The target is a P27 family phage terminase small subunit from Aquificota, possibly a single domain of that protein.

Target sequence: MKVDLTNLLRKGEPNSWSEEDFKRYLKDSLIEIIRLELENLPRQEWEKTLKTWSKICSFADSLRRKEEKERQELYKRFNFDSVMVHITESLIEKLNMARSMGLLREGDKPERIIPLGLEVTEGSEEISFMKRFFKA

Starting minibinder sequence: MSREERRRLFEEKRRLVREIERDAARYLGFAVLGVETLIRLGGFKSDDPELRREAERAWRRLLRARRAYEEIKEIADRMLRDIDEEERR

Co-folded model of the target and the binder:
């Protein structure tokens, strides 16, 4: 099954959405992502995976109950960028492994897919970082 | 190659493909939670220009993560089909 974000994302930028629309979009996206991950795992790994998502959702939920200053401090301490870089590194490694096993076709260009996921207009360090992992 | 060795090889290939899709889904999940966190902070409507900039960056990252996931999902689905066809030979 696929995550379908098309209808909500076509409504434009986040500032144009009602708060309820945005909350529904994020909730539906997380439920679908969690379901998709579980479908790709043996059952003995489900508890660990659900525990990981539970911790992440608890962090996001805990921000609702905090004063504004404390919320900003908690956000700074939750290192989204570092986590996402580690996931990107893992993904790149596995795609290179799949290429070496002949599973990728000539038209499959994961280096274009992943750099597009990190597209930055002025922050060139992210682009340089990704180029070091793709030797193309 | 024994029958069992061949089966194990193809299951190893399938496991790699499923892990690729899982990593792409996790990346998208963290991108979604990043945007939700910045909504909770009032980032898209904040008078603080740094917080607004962080919110806009998180939103663009979510859009890129969605596109990346959709493309990786299509490639992964095709890889699984190709693995199944090769095993049947």
């Amino acid at each position: 099954m696929k995550v379908d974000l098309t209808n909500l994302l076509r409504k434009g930028e986040p500032n144009s959405w009602s708060e309820e629309d945005f909350k529904r979009y994020l909730k539906d996206s997380l439920i679908e992502i969690i379901r998709l991950e579980l479908e790709n795992l043996p059952r003995q790994e489900w508890e660990k995976t659900l525990k990981t998502w539970s911790k992440i959702c608890s962090f996001a939920d805990s921000l609702r109950r905090k004063e504004e200053k404390e919320r900003q401090e908690l956000y700074k301490r939750f290192n989204f960028d570092s986590v996402m870089v580690h996931i990107t590194e893992s993904l790149i490694e596995k795609l290179n492994m799949a290429r070496s096993m002949g599973l990728l076709r000539e038209g499959d260009k994961p280096e274009r897919i992943i750099p597009l996921g990190l597209e930055v207009t002025e922050g060139s360090e992210e682009i340089s970082f990704m180029k070091r992992f793709f030797k193309a | 190659m024994s029958r069992e060795e061949r089966r194990r090889l193809f299951e190893e290939k399938r496991r790699l493909v499923r892990e690729i899709e899982r990593d792409a889904a996790r990346y998208l999940g963290f991108a979604v939670l990043g945007v939700e966190t910045l909504i909770r902070l009032g980032g898209f409507k904040s008078d603080d220009p740094e917080l607004r900039r962080e919110a806009e960056r998180a939103w663009r990252r979510l859009l890129r993560a969605r596109r990346a996931y959709e493309e990786i999902k299509e490639i992964a689905d095709r890889m699984l089909r190709d693995i199944d066809e090769e095993e049947r030979r």

All structures and binding outcomes here are computed predictions, not measurements.

## Design 1: L16V/R40F

L16V/R40F is predicted to leave the binder's affinity about unchanged. In the binder's first helix, the shorter V16 keeps the target's M97 and A98 and trades K94 for M101. Further along, F40 removes a positive charge from beside the target's R64 and also reaches its K23. Relieving that repulsion might be expected to help, but the pair brings no net gain, so the starting binder remains the parent sequence, the one on which the next design is built.

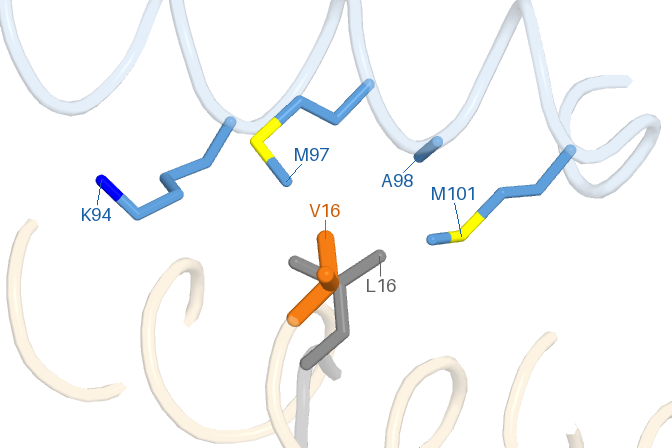
L16V near the target's K94, M97, A98 and M101, with the old side chain in gray, the new one in orange and target residues in blue. The close-ups each come from a single predicted structure, whose polar contacts are dashed; the text counts only contacts that most of the models share.

## Design 2: R26E/E54G

R26E/E54G likely makes a looser binder than the parent sequence. The binder's R26 forms a salt bridge with the target's E37, whereas E26 carries the same charge as that partner and lies against the target's F134 instead. Position 54, in the binder's second helix, only grazes the target's Y75 as either residue. The broken salt bridge is the obvious suspect, although glycine can also destabilize a helix. Neither substitution is kept.

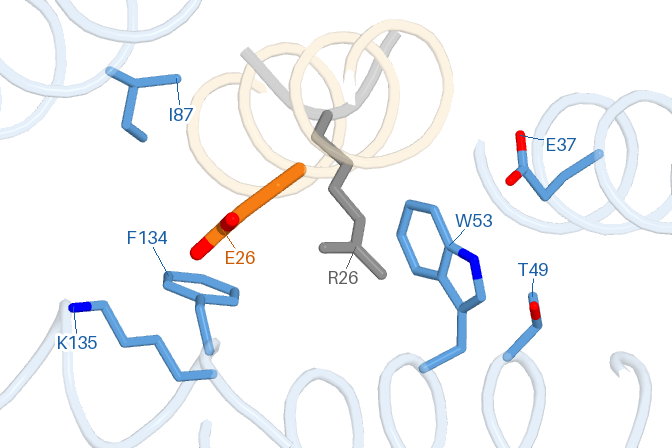
R26E with the target's E37, W53, I87 and F134.

## Design 3: L33F/E71K

If L33F/E71K is made, binding is likely to be comparable. The binder's L33 sits among the target's hydrophobic L30, W53, I56 and F80. Phenylalanine keeps I56 and F80 but exchanges the others for A60 and F78, which looks like an even trade. Binder position 71 stays against the target's I113 despite its reversed charge. The parent sequence stands.

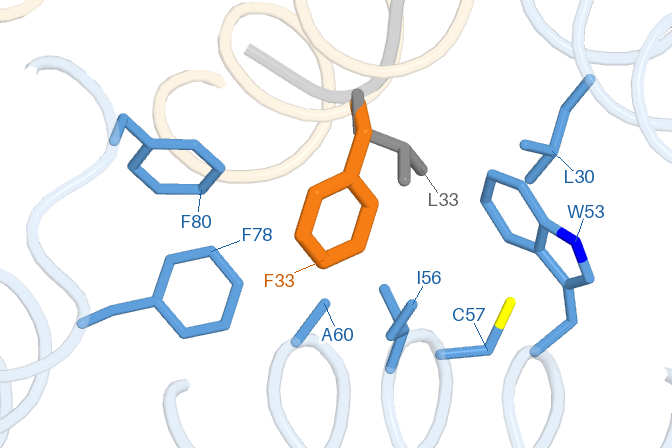
L33F among the target's L30, W53, I56, A60, F78 and F80.

## Design 4: F30L/Y69F

Relative to the parent sequence, F30L/Y69F hardly alters the predicted association. The binder's F30 spans the target's I56, F80, V83, M84 and I87, and leucine retains only V83 and M84. Meanwhile, binder position 69 settles more closely against the target's L36 once its hydroxyl is gone. Either leucine is adequate or the second substitution offsets a loss. Neither is carried forward.

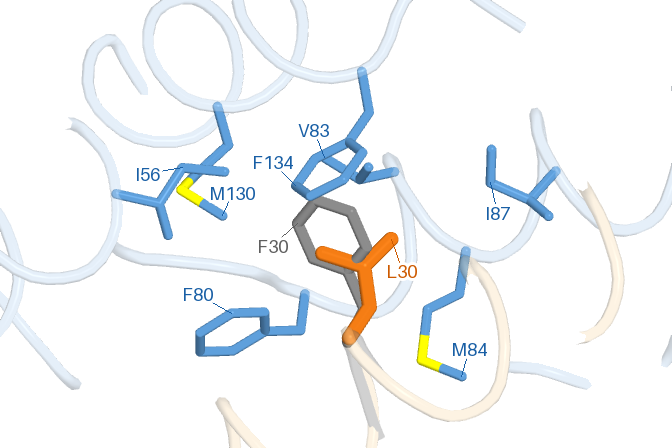
F30L beside the target's I56, F80, V83, M84 and I87.

## Design 5: R40Y/L41M

R40Y/L41M appears beneficial to binding in the model. The binder's Y40 replaces a like-charge encounter with the target's R64 by a neutral ring lying against R64 and K23. Next door, the binder's M41 keeps leucine's contacts with the target's R71 and Y75 and extends to L63 and Q72.

Aromatic rings suit the long stems of lysine and arginine, and flexible methionine can follow an uneven surface. Because F40 makes similar contacts in design 1 without a net gain, charge relief may not be the whole explanation. This pair becomes part of the parent sequence.

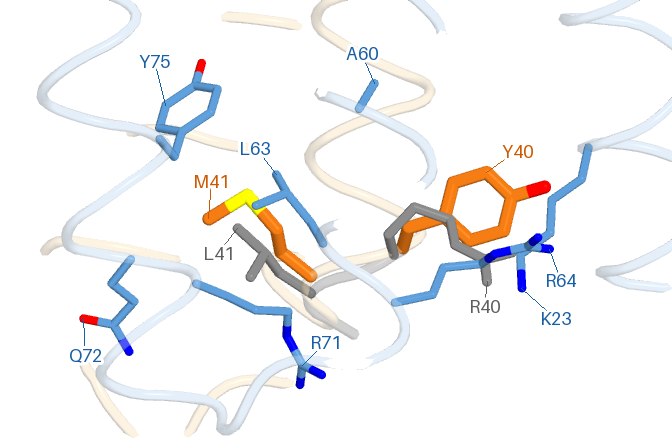
R40Y/L41M with the target's K23, L63, R64, R71, Q72 and Y75.

## Design 6: K13R

Carrying K13R, the binder is predicted to bind better than the parent sequence. Its K13, early in the first helix, rests against the target's M101 and L103, while arginine only brushes M101, so the local contacts do not explain the gain. Elsewhere, the binder's L16, A25 and Y27 pick up the target's M101, E37 and T88, respectively, which may reflect a better seating of the helix. K13R is kept.

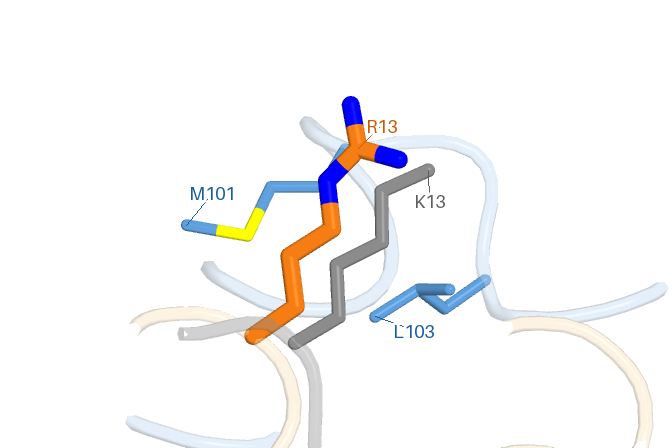
K13R near the target's M101 and L103.

## Design 7: F44W/R57V

F44W/R57V sharply lowers this binder's predicted affinity. In the binder's loop, W44 reaches the target's P14 and F22, where phenylalanine has no consistent partner. In the second helix, V57 gives up arginine's salt bridge with the target's D81. The binder's L33 and T37 also lose the target's F80. The missing ion pair, a displacement caused by the bulky tryptophan, or both could be responsible. The pair is dropped.

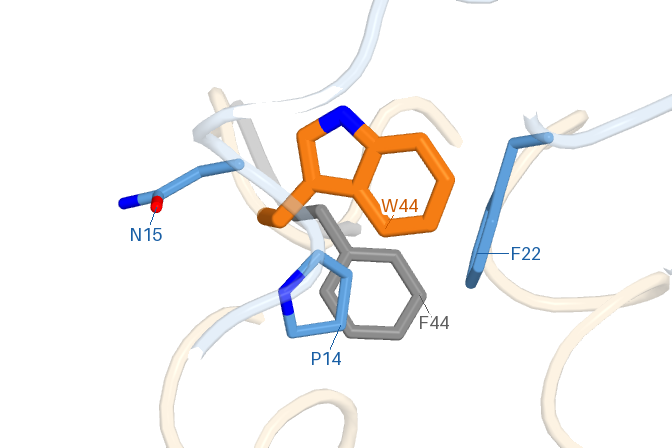
F44W with the target's P14, N15 and F22.

## Design 8: F30V/E54R

F30V/E54R likely makes a much looser binder. The binder's V30 still meets the target's F80, V83 and M84, but falls short of W53, I56 and I87. Its R54 moves against the target's Y75, and the salt bridge from the binder's R57 to the target's D81 disappears. An underfilled hydrophobic patch and a charge reversal are both plausible causes, and this design cannot separate them. The parent sequence is unchanged.

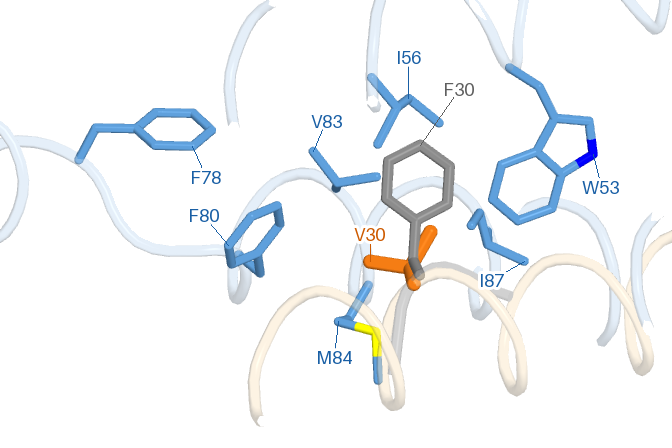
F30V among the target's W53, I56, F80, V83, M84 and I87.

## Design 9: Y27L/R66Q

With Y27L/R66Q, binding is likely to be poorer. Leucine at binder position 27 keeps the target's M84 and I87 but exchanges T88 for P115, and the binder's F30 loses M84. In the second helix, the shorter Q66 holds the target's L5 and lets go of L9. Replacing tyrosine may disturb the fit along the target helix carrying M84 to T88, though either substitution could contribute. Both are set aside.

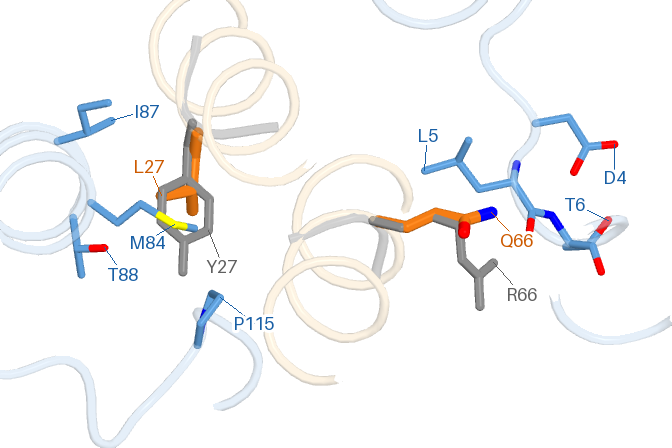
Y27L/R66Q with the target's L5, M84, I87, T88 and P115.

## Design 10: Y27F

Y27F greatly weakens the predicted association, although it removes only a hydroxyl group. Like leucine, phenylalanine here keeps the target's M84 and I87 and swaps T88 for P115. The binder's A25, R26 and F30 also lose the target's E37, I87 and W53, respectively.

An aromatic ring alone is apparently insufficient. The hydroxyl may help position the side chain, but no hydrogen bond from it is seen, and the contacts do not fully explain so large a loss. Y27 stays.

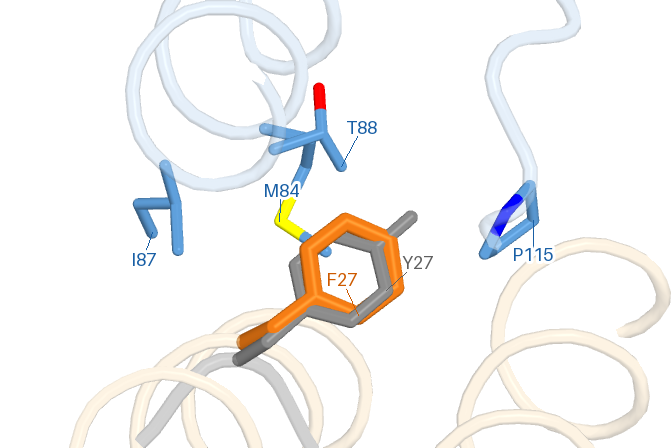
Y27F beside the target's M84, I87, T88 and P115.

## Design 11: F30V/I39K

F30V/I39K appears strongly detrimental to predicted binding. The binder's V30 again loses the target's W53, I56 and I87, this time gaining F134. The binder's I39 lies against the target's E19, F22 and K23, whereas lysine keeps only F22 and brings a positive charge to a site bordered by K23. Both substitutions remove hydrophobic surface, so neither can take the blame alone, and neither is kept.

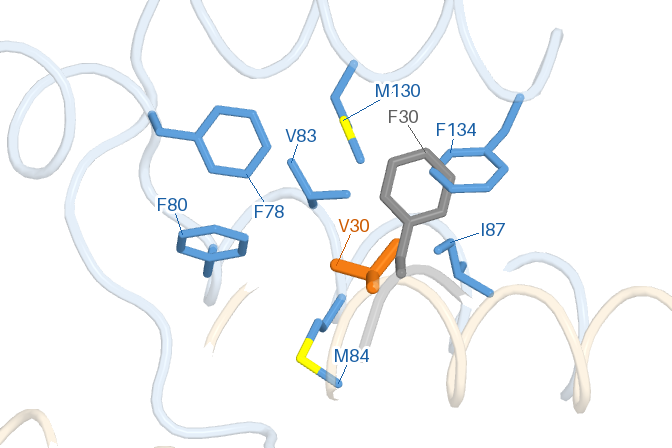
F30V with the target's F80, V83, M84, I87 and F134.

## Design 12: D23E/L33A

Carrying D23E/L33A, the binder is expected to bind like the parent sequence. Its D23 makes a hydrogen bond to the target's S90 and a salt bridge to K94. The longer E23 stays against the target's L91 and K94 but loses both polar links, while the binder's E19 takes over the salt bridge, perhaps compensating.

The binder's A33 makes only faint contact with the target's W53, I56 and F80. Together with design 3, this suggests that position 33 tolerates a wide range of sizes. The parent sequence is retained.

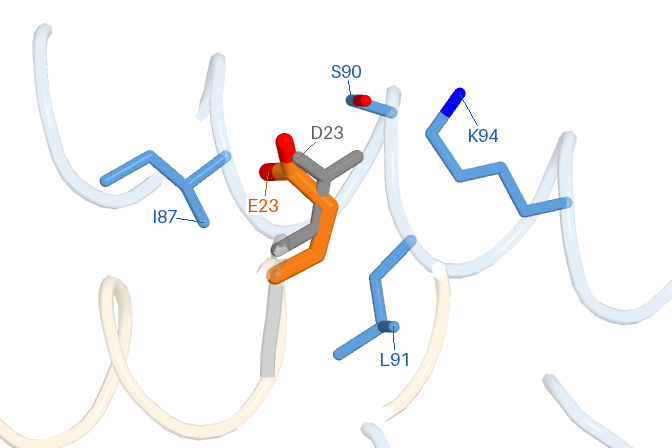
D23E near the target's I87, S90, L91 and K94.

## Design 13: E54R

On its own, E54R sharply lowers predicted affinity. The binder's glutamate hardly meets the target's Y75, and arginine lies closer against it. However, the binder's T37 and Y40 lose the target's F80 and D61, and its K45 loses a salt bridge to the target's E19.

A longer, oppositely charged side chain may unsettle the surrounding interface. This substitution could account for the loss in design 8 without F30V, and it suggests that E54G may have contributed in design 2. E54 stays.

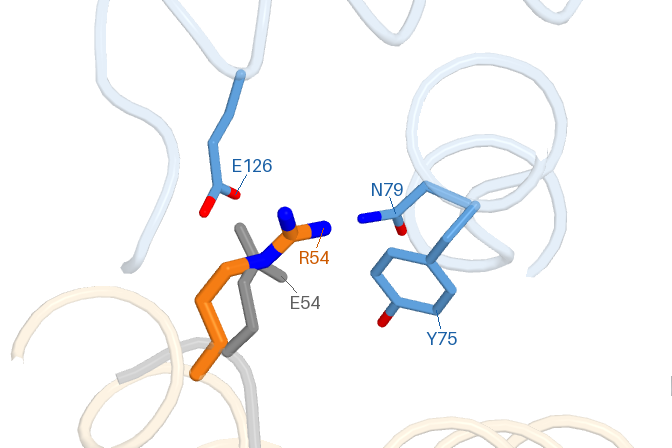
E54R with the target's Y75, N79 and E126.

## Design 14: E36L/I39M

E36L/I39M likely makes a tighter binder than the parent sequence. The binder's E36 only skims the target's L26 and L30, whereas leucine nestles against K23, L26 and K27. One helical turn on, the binder's M39 keeps the target's E19, F22 and K23 and adds F134. The binder's Y40 also gains the target's K27.

Although this stretch of target is rich in charged residues, their carbon stems join L26 and F22 in a surface that seems to suit nonpolar partners. The gain belongs to the pair, and both substitutions enter the parent sequence.

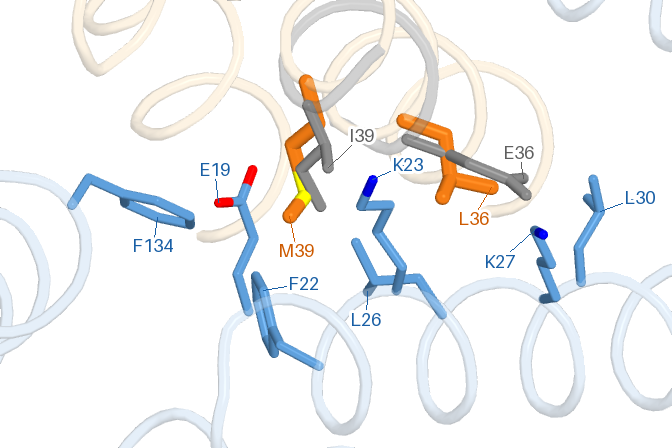
E36L/I39M against the target's E19, F22, K23, L26, K27 and F134.

## Design 15: R64Y

If R64Y is made, binding is likely to stay comparable. Both arginine and tyrosine at this position in the binder's second helix lie against the target's loop residues P115 and V120, suggesting that bulk matters more than charge here. Elsewhere, the binder's R22 gains a salt bridge to the target's E37 while its R67 loses links to the target's T121 and E126, changes that may cancel. The substitution is not kept.

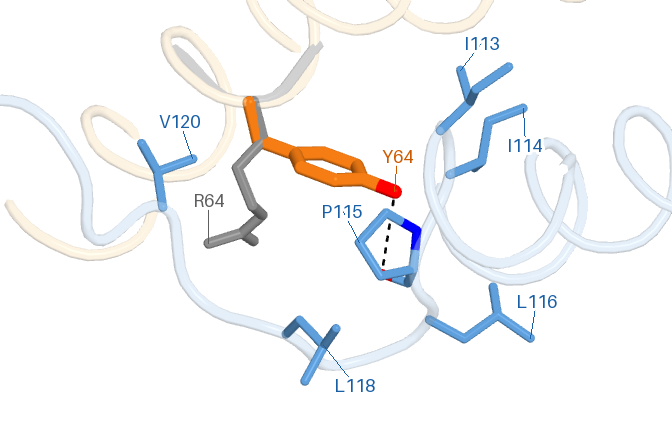
R64Y beside the target's loop, including P115, L118 and V120.

## Design 16: G29A/R66Q

G29A/R66Q leaves the modelled association essentially as it is. The methyl group of the binder's A29 meets the target's I33 and W53, which glycine scarcely reaches. Binder position 66 remains at the fringe, near the target's L5, as either residue. The tolerance of R66Q here points toward Y27L as the likelier cause in design 9, although the backgrounds differ. The parent sequence stands.

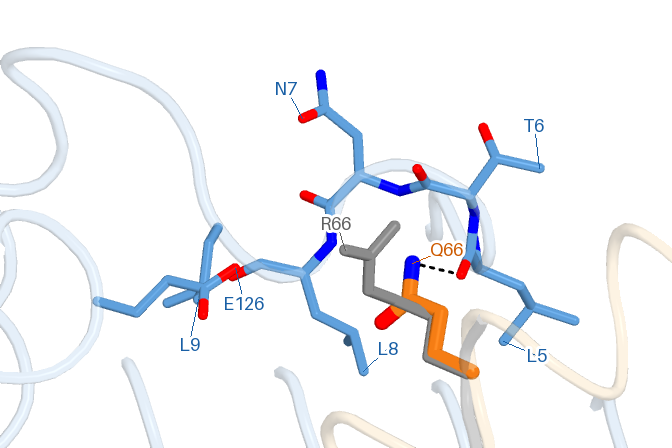
R66Q near the target's L5, T6, L9 and E126.

## Design 17: E50G/L63M

E50G/L63M appears inconsequential for predicted binding. Glycine removes the salt bridge between the binder's E50 and the target's K76, while the binder's M63 keeps the target's L9 and E126 and loses E122. Exposed salt bridges often contribute little because water competes for both charges, which may be the case here. Neither substitution is carried forward.

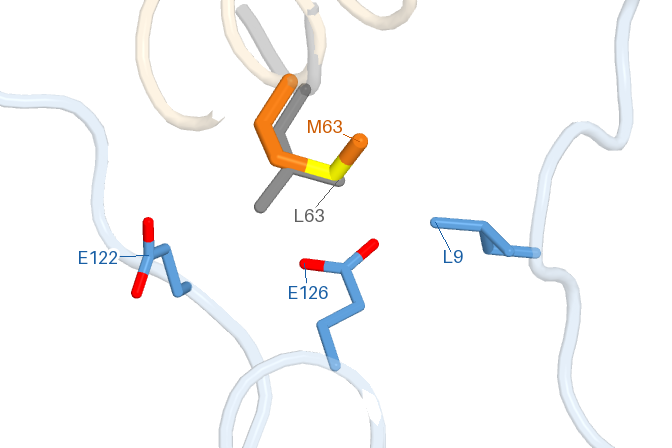
L63M with the target's L9, E122 and E126.

## What the predictions favor

The best binder is design 14, which carries K13R/E36L/I39M/R40Y/L41M and is predicted to bind far better than the starting sequence, with a confidently modelled interface.

Final sequence: MSREERRRLFEERRRLVREIERDAARYLGFAVLGVLTLMYMGGFKSDDPELRREAERAWRRLLRARRAYEEIKEIADRMLRDIDEEERR

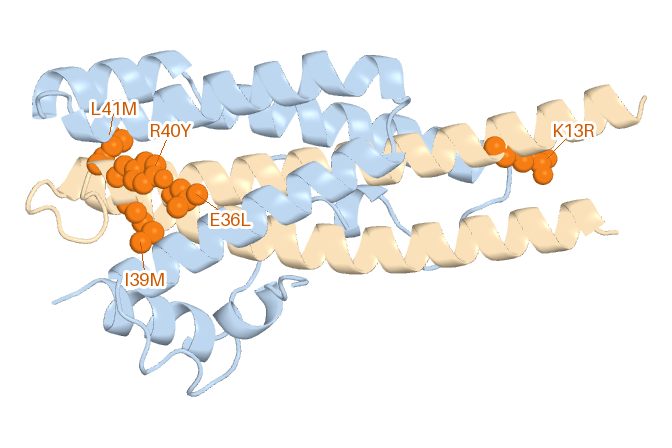
The whole final complex, with the target in pale blue, the binder in pale orange and the side chains that differ from the start as orange spheres.

The predictions favor a binder whose first helix presents a long, mostly nonpolar face. At its center, the binder's Y27 and F30 cover the hydrophobic patch around the target's M84 and I87. Tyrosine is preferred at position 27, even over phenylalanine. Position 30 accepts leucine in one pairing, while valine appears only in much poorer designs and is never tested alone.

Toward the end of that helix, the favored side chains are sizeable and uncharged: L36 and M39 against the target's F22 to K27, Y40 beside the target's R64, and M41 against the target's L63, R71 and Y75. Arginine is favored at binder position 13, for reasons that remain unclear.

Around this face, the predictions support keeping the binder's R26 and R57, which pair with the target's E37 and D81, though the evidence comes from double substitutions. Binder positions 33, 64 and 66 seem more forgiving. The clearest substitutions to avoid are Y27F and E54R, with I39K and F44W also under suspicion. An added contact at one position is worth having only if the rest of the interface stays in place.